# Design review: a minibinder against TerB

A phenylalanine stands where a loop meets a helix on the tellurite resistance protein TerB from Sphingobacteriaceae. The starting design, a 77-residue minibinder, lays two helices across the site around it. All structures here are modeled, and every effect on binding is a prediction drawn from them rather than a measurement.

Target sequence: MQQLSHTLAKVKRLIEERQETQALSTIQEVLGEYFGTNITDLLETPANVFIQQFKREDLKPEELGLLADFLDVLGTVTDDARDRRVIWEKVILLYDTLEREHKIISFAHIARKSAILAQLDSES

Starting binder: SKEKKKIIDDLYEGQNPIRKEFKKLADELAKLKVQIKKSKDEKKKAKLQKKYDKVKAQVDKYLPYQEAFNAFIKAIQ

The two are predicted to dock like this:
Amino acid sequence: MQQLSHTLAKVKRLIEERQETQALSTIQEVLGEYFGTNITDLLETPANVFIQQFKREDLKPEELGLLADFLDVLGTVTDDARDRRVIWEKVILLYDTLEREHKIISFAHIARKSAILAQLDSES
Amino acid sequence: SKEKKKIIDDLYEGQNPIRKEFKKLADELAKLKVQIKKSKDEKKKAKLQKKYDKVKAQVDKYLPYQEAFNAFIKAIQ
């Protein structure tokens, strides 16, 4: 858990320093090693299939939140608007799952969801 | 347990008015951010930024409340 949080902070710093290739490589490493997925699968998997993969009993709400955060950052560095929408819709689905099924109140997640939806609407 | 789940569900539902208030502020903030990004008029952009900062200050008041609620839920579990 601490390791994932530190890795997320590292990815955010890499993006601030304009080292997006290294940030993407790190994101792919985390997705594969900790979450059993990759960017290609994320883009190709329907949202309902995606969420079932991560509703497993052994994945804690904190881990689902970190997955959402990694995907949010991935979306911010994804230039293709269609790919960004696909990624960010999965972020919203994870936030909704944390709230509805785990009863977690996160004003940060509510604010990010509002920001994501407003940006996606502006791009359509 | 079922009893703990019911207590947590009831506490969560009790937060609905506060979540609705926050969501309204968050939606306004998100719309302002998009408008600022799209604006090419510096005077309009400055006015939008002032409104954004005002709404942002309201949004930020909710962070301690969330931390207290989440800490309480964790303590029950």
């Amino acid at each position: 858990m601490q390791q994932l949080s530190h890795t997320l902070a590292k990815v955010k710093r890499l993006i601030e320093e304009r080292q997006e290739t290294q940030a993407l490589s790190t994101i792919q490493e985390v997705l594969g090693e900790y979450f059993g997925t990759n960017i290609t699968d994320l883009l190709e998997t329907p949202a309902n299939v995606f969420i079932q993969q991560f509703k497993r009993e052994d994945l804690k709400p904190e881990e689902l939140g970190l997955l959402a955060d990694f995907l949010d950052v991935l979306g911010t560095v994804t230039d293709d608007a269609r790919d960004r929408r696909v990624i960010w819709e999965k972020v919203i689905l994870l936030y909704d799952t944390l709230e509805r099924e785990h009863k977690i109140i996160s004003f940060a997640h509510i604010a990010r969801k509002s920001a994501i939806l407003a940006q996606l609407d502006s791009e359509s | 347990s079922k009893e703990k789940k019911k207590i947590i569900d009831d506490l969560y539902e009790g937060q609905n008015p506060i979540r609705k208030e926050f969501k309204k502020l968050a939606d306004e903030l998100a719309k302002l951010k998009v408008q600022i990004k799209k604006s090419k008029d510096e005077k309009k952009k400055a006015k939008l930024q002032k409104k954004y900062d005002k709404v942002k200050a309201q949004v930020d008041k909710y962070l301690p409340y969330q931390e207290a609620f989440n800490a309480f839920i964790k303590a029950i579990q």

That phenylalanine is the target's F107. Before it come E99 and the loop residues K103, I105 and S106, while I110, A111, S114, A115 and A118 follow along its helix. The binder's first helix runs the length of this site, and its second meets I105 through F107. Each step mutates the running best, initially the starting design.

Step 1. With Y62->K and Q66->F in its second helix, the binder is predicted to bind more weakly. Both original residues lie against target F107, and Q66 also touches S106 and hydrogen-bonds to the F107 backbone. Neither replacement keeps a lasting contact, although binder L63 now reaches F107. A phenylalanine side chain cannot make that hydrogen bond, but either mutation could be responsible.

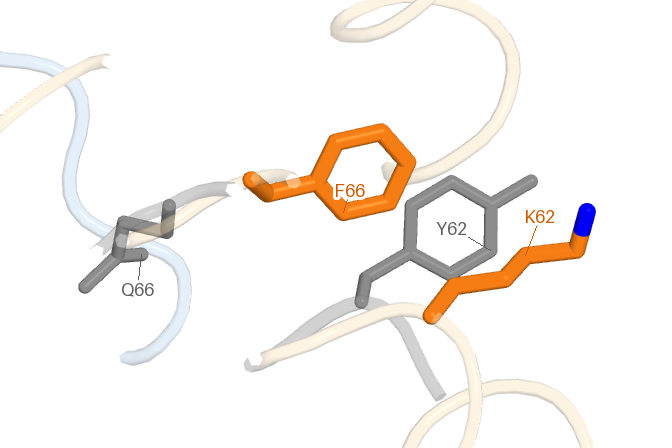
Q66->F and Y62->K, with the old binder laid onto the new pose, old side chains in gray and new in orange; target residues, blue in other close-ups, are too distant to draw. Only one of the repeated predictions is pictured each time, with dashes for its possible hydrogen bonds; some don't hold up in repeat predictions, and the text doesn't count them.

Step 2. F22->I and A26->Y, in the first helix, together give weaker predicted binding. Binder F22 spans target F107, I110 and A111, whereas isoleucine misses A111. Y26 reaches all three, but binder K23, A30 and Y65 lose touch with I110, A115 and F107, respectively. Moving the aromatic bulk one turn along the helix may unsettle the surrounding fit.

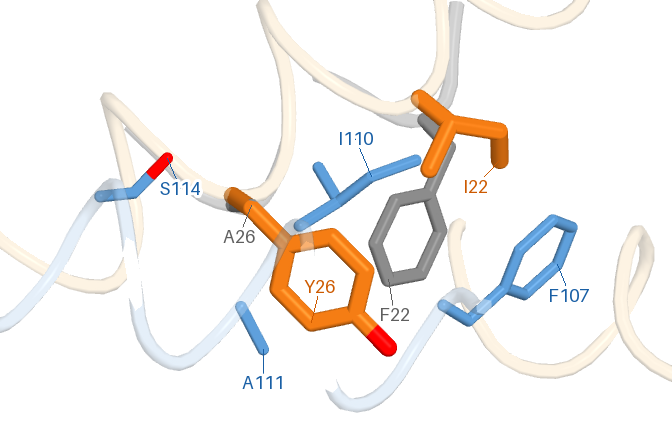
A26->Y and F22->I beside target F107, I110, A111 and S114.

Step 3. Y12->K, in the first helix, is predicted to bind more tightly and becomes the running best. The tyrosine hydrogen-bonds to target E99 and rests against E99, K103 and I105, while the lysine touches only K103. Binder Q66 gains a hydrogen bond to the I105 backbone, but D9 loses its salt bridge to K103 and F69 leaves I105. The new backbone bond may help, though the contacts do not clearly explain the gain.

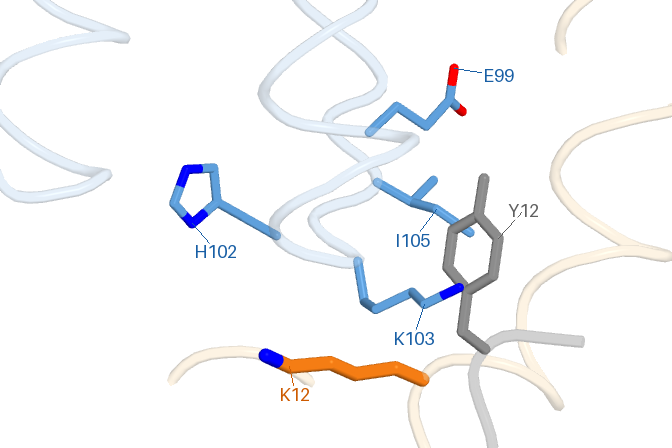
Y12->K with target E99, H102, K103 and I105.

Step 4. After K23->L in the first helix, the design is predicted to bind far more weakly. Either side chain lies against target I110, and the only contact lost is between binder Q15 and target I105. That hardly explains so large a drop. A charged tip may suit these surroundings better than a wholly nonpolar side chain.

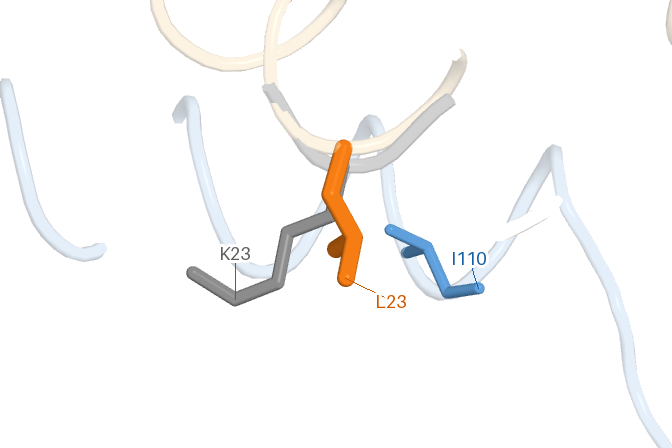
K23->L next to target I110.

Step 5. Pairing Q15->Y in the first helix with Y62->L in the second weakens predicted binding. Binder Q15 touches target I105, but Y15 finds no settled partner here, and L62 only grazes F107. Binder I18 also leaves F107 and R19 leaves I105, though F69 returns to I105. Thinner coverage of these nonpolar target residues is a plausible cause.

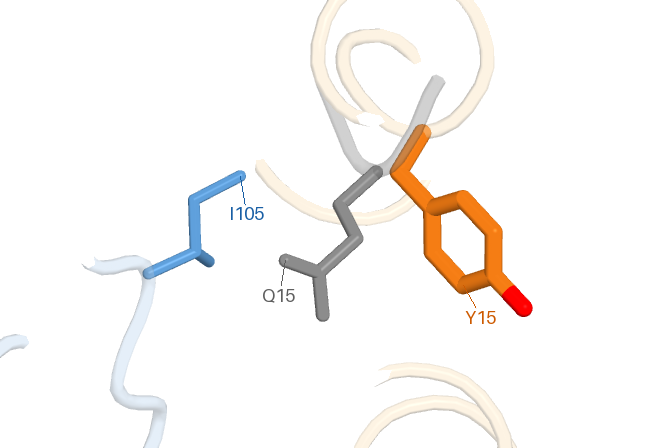
Q15->Y next to target I105.

Step 6. Y62->L alone is predicted to bind much more weakly. Leucine again skims target F107, and binder Q66 loses its bond to the I105 backbone, while L63 gains contact with F107. The tyrosine's reach and flat ring probably suit F107 better. The milder loss in step 5 suggests that Y15 offers some compensation there.

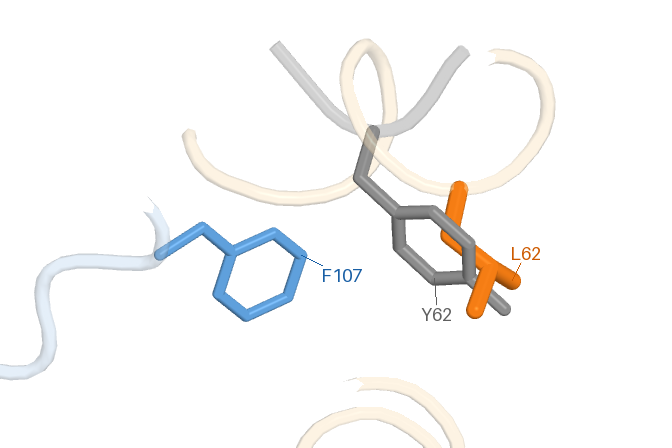
Y62->L next to target F107.

Step 7. Combining Q15->Y with Q66->N yields a design predicted to bind more tightly, and both mutations join K12 in the running best. Y15 keeps the glutamine's contact with target I105 and extends to F107. The shorter N66 preserves the hydrogen bonds to the I105 and F107 backbone. Binder K12 now bonds to the K103 backbone and touches I105, while R19 gains packing with F107 and loses it with E99. Closer enclosure of the loop may explain the gain, but neither mutation is tested alone.

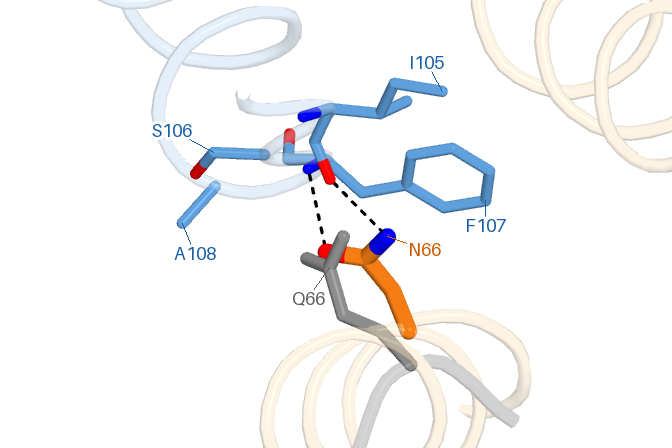
Q66->N with target I105, S106, F107 and A108.

Step 8. Y62->L, repeated on the new running best, is predicted to bind far more weakly. Where Y62 leans on target F107, the leucine has no consistent partner, and the binder adopts a different pose. This suggests that Y62 helps seat the binder even with Y15 also against F107.

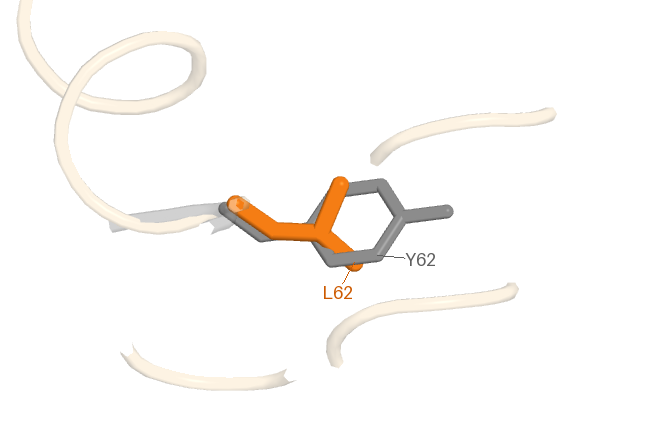
Y62->L, with the old binder laid onto the new pose and no target residue near enough to draw.

Step 9. With F22->P, predicted binding is far weaker. F22 covers target F107, I110 and A111, but the variant cannot be placed reliably, so its contacts are unknown. Proline both removes the aromatic ring and tends to break helices, and either effect could matter.

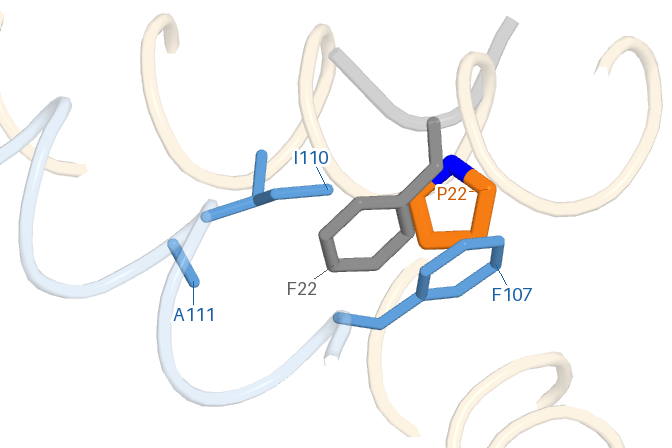
F22->P laid onto the earlier design's pose, with target F107, I110 and A111.

Step 10. I7->L and D10->A leave predicted binding about the same. Both positions lie early in the binder's first helix and make no sustained contact with the target before or after, which probably explains the tolerance. Neither mutation is kept.

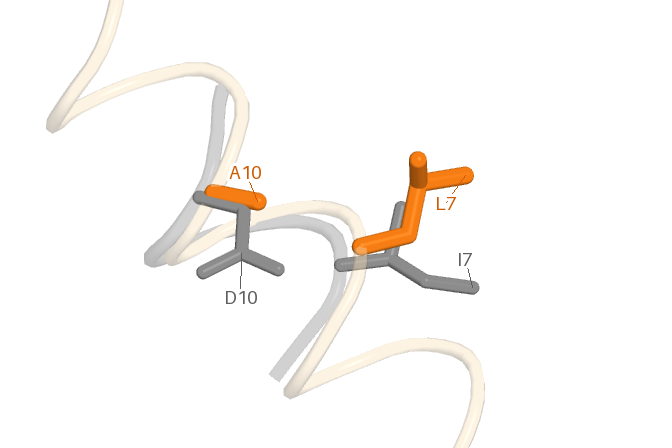
I7->L and D10->A, with no target residue close enough to show.

Step 11. The K5->Q variant is predicted to bind about as tightly as the running best and is not carried forward. In the starting design, binder K5 sits near the like charge of target K103. In the running best it is already clear of the target, as is the glutamine, so there seems to be little repulsion to relieve.

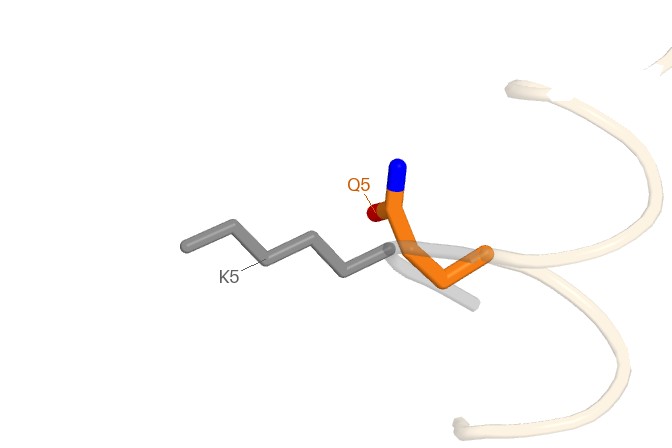
K5->Q, with no target residue within drawing range.

Step 12. A30->N, farther along the first helix, is predicted to bind much more weakly. Asparagine retains the alanine's contacts with target S114 and A115 and adds a hydrogen bond to S114, but binder A26 parts from target A111. The larger side chain may prop the helices apart at a cost that the new bond cannot repay.

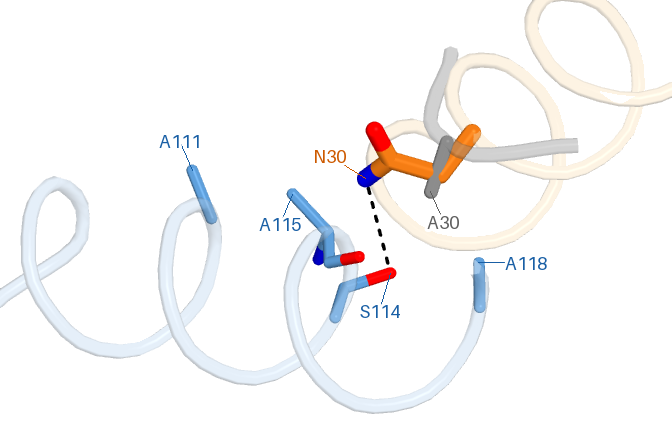
A30->N facing target A111, S114, A115 and A118.

Step 13. At the same position, A30->L sharply weakens predicted binding. The alanine nestles against target S114 and A115, whereas the leucine variant has no dependable pose. Since polar and nonpolar replacements both fare badly, size is the likelier constraint.

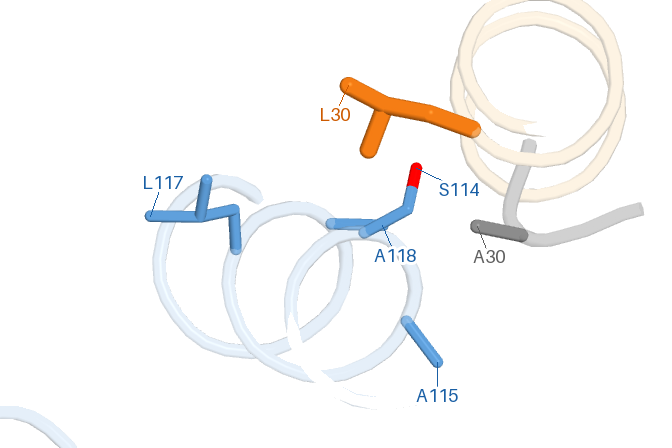
A30->L with target S114, A115, L117 and A118.

Step 14. Carrying Y65->G and N66->D in its second helix, the binder is predicted to bind far more weakly. Position 65 has no regular partner in either design. Aspartate keeps a modeled bond to the target's F107 backbone but loses the one to I105, plausibly because it lacks asparagine's hydrogen-bond donor. Binder K12 and Y15 also leave I105, and R19 loses its salt bridge to E99. Glycine may loosen the helix as well, so the blame cannot be divided.

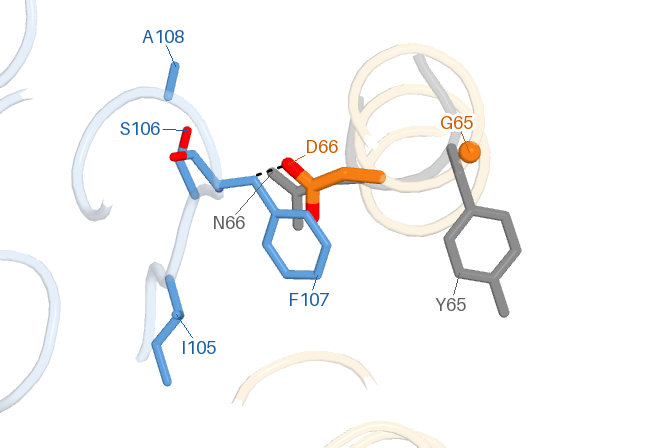
N66->D and Y65->G with target I105, S106, F107 and A108.

Step 15. I18->V, in the first helix, makes little difference to predicted binding. Valine touches target F107 as isoleucine does, suggesting that the extra carbon is dispensable, and binder K38 picks up a contact with target S122. The running best keeps I18.

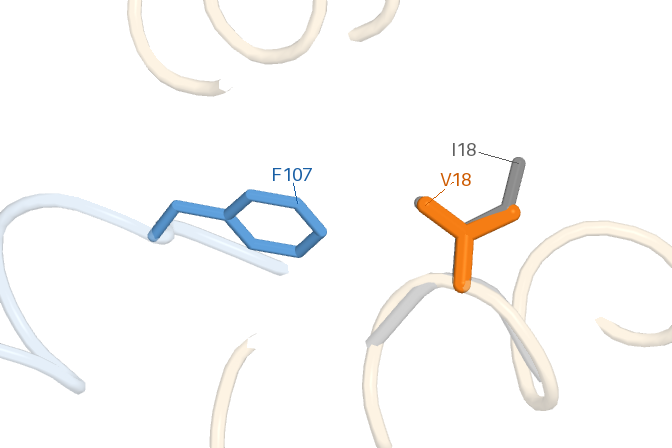
I18->V next to target F107.

Step 16. Together, F22->M and L63->E produce a design predicted to bind much more weakly. Methionine holds on to target F107 but gives up I110 and A111, and glutamate only brushes F107 where leucine rests against it. Binder Y15 and I18 leave that ring as A26 and V59 meet it, and K12 trades its bond to the K103 backbone for proximity to that residue's like charge. Lost aromatic bulk, a charge beside F107, or both may shift the interface.

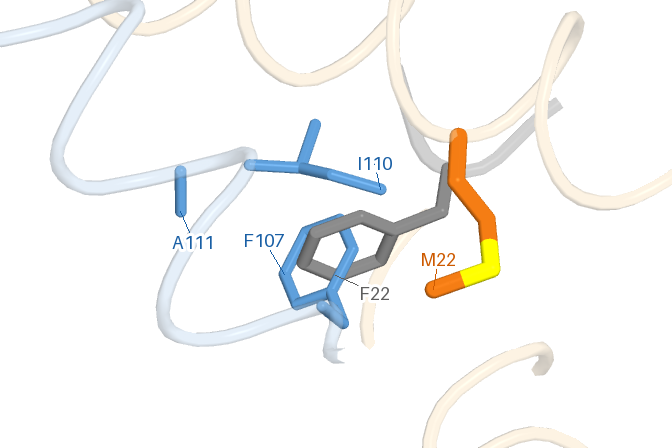
F22->M with target F107, I110 and A111.

Step 17. For F22->G with Y62->A, the prediction is far weaker binding. The original rings meet target F107 from separate helices, and without them no trustworthy pose emerges. Lost nonpolar surface is a likely reason, although glycine may also destabilize the first helix.

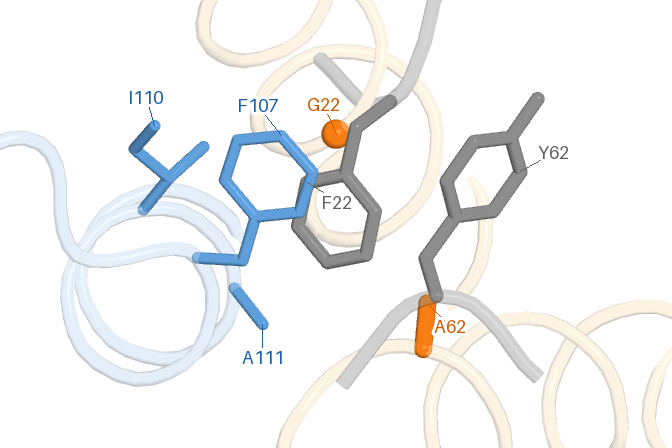
F22->G and Y62->A laid onto the earlier design's pose, with target F107, I110 and A111.

The overall best is the design from step 7, carrying Y12->K, Q15->Y and Q66->N. It is predicted to bind far more tightly than the start, and its interface is modeled with confidence.

Final binder: SKEKKKIIDDLKEGYNPIRKEFKKLADELAKLKVQIKKSKDEKKKAKLQKKYDKVKAQVDKYLPYNEAFNAFIKAIQ

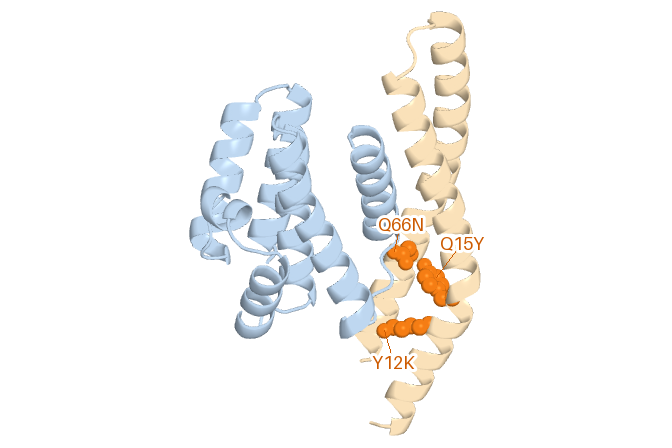
The final complex, with the target in pale blue, the binder in pale orange and side chains that differ from the start as orange spheres.

The predictions favor a binder that surrounds target F107 with aromatic side chains at 15, 22 and 62, supported by aliphatic ones at 18 and 63. The evidence is cleanest for Y62, since F22 is changed alone only to proline. At the target's loop, they favor lysine over tyrosine at binder position 12, and an amide at 66 that bonds to the backbone alongside N70. Binder R19 and K74 form salt bridges with target E99 and E62, and D27 bonds to S114, although these and N70 are untested.

Along the target's helix, the predictions favor keeping lysine at binder position 23 and a small alanine at 30. The mutations tried at 5, 7, 10 and 18 are tolerated without benefit. The changes to avoid are added bulk at 30, leucine at 23 or 62, and proline at 22, and, less certainly because they come in pairs, other nonaromatic residues at 22, glycine within the helices, and acidic side chains at 63 or 66.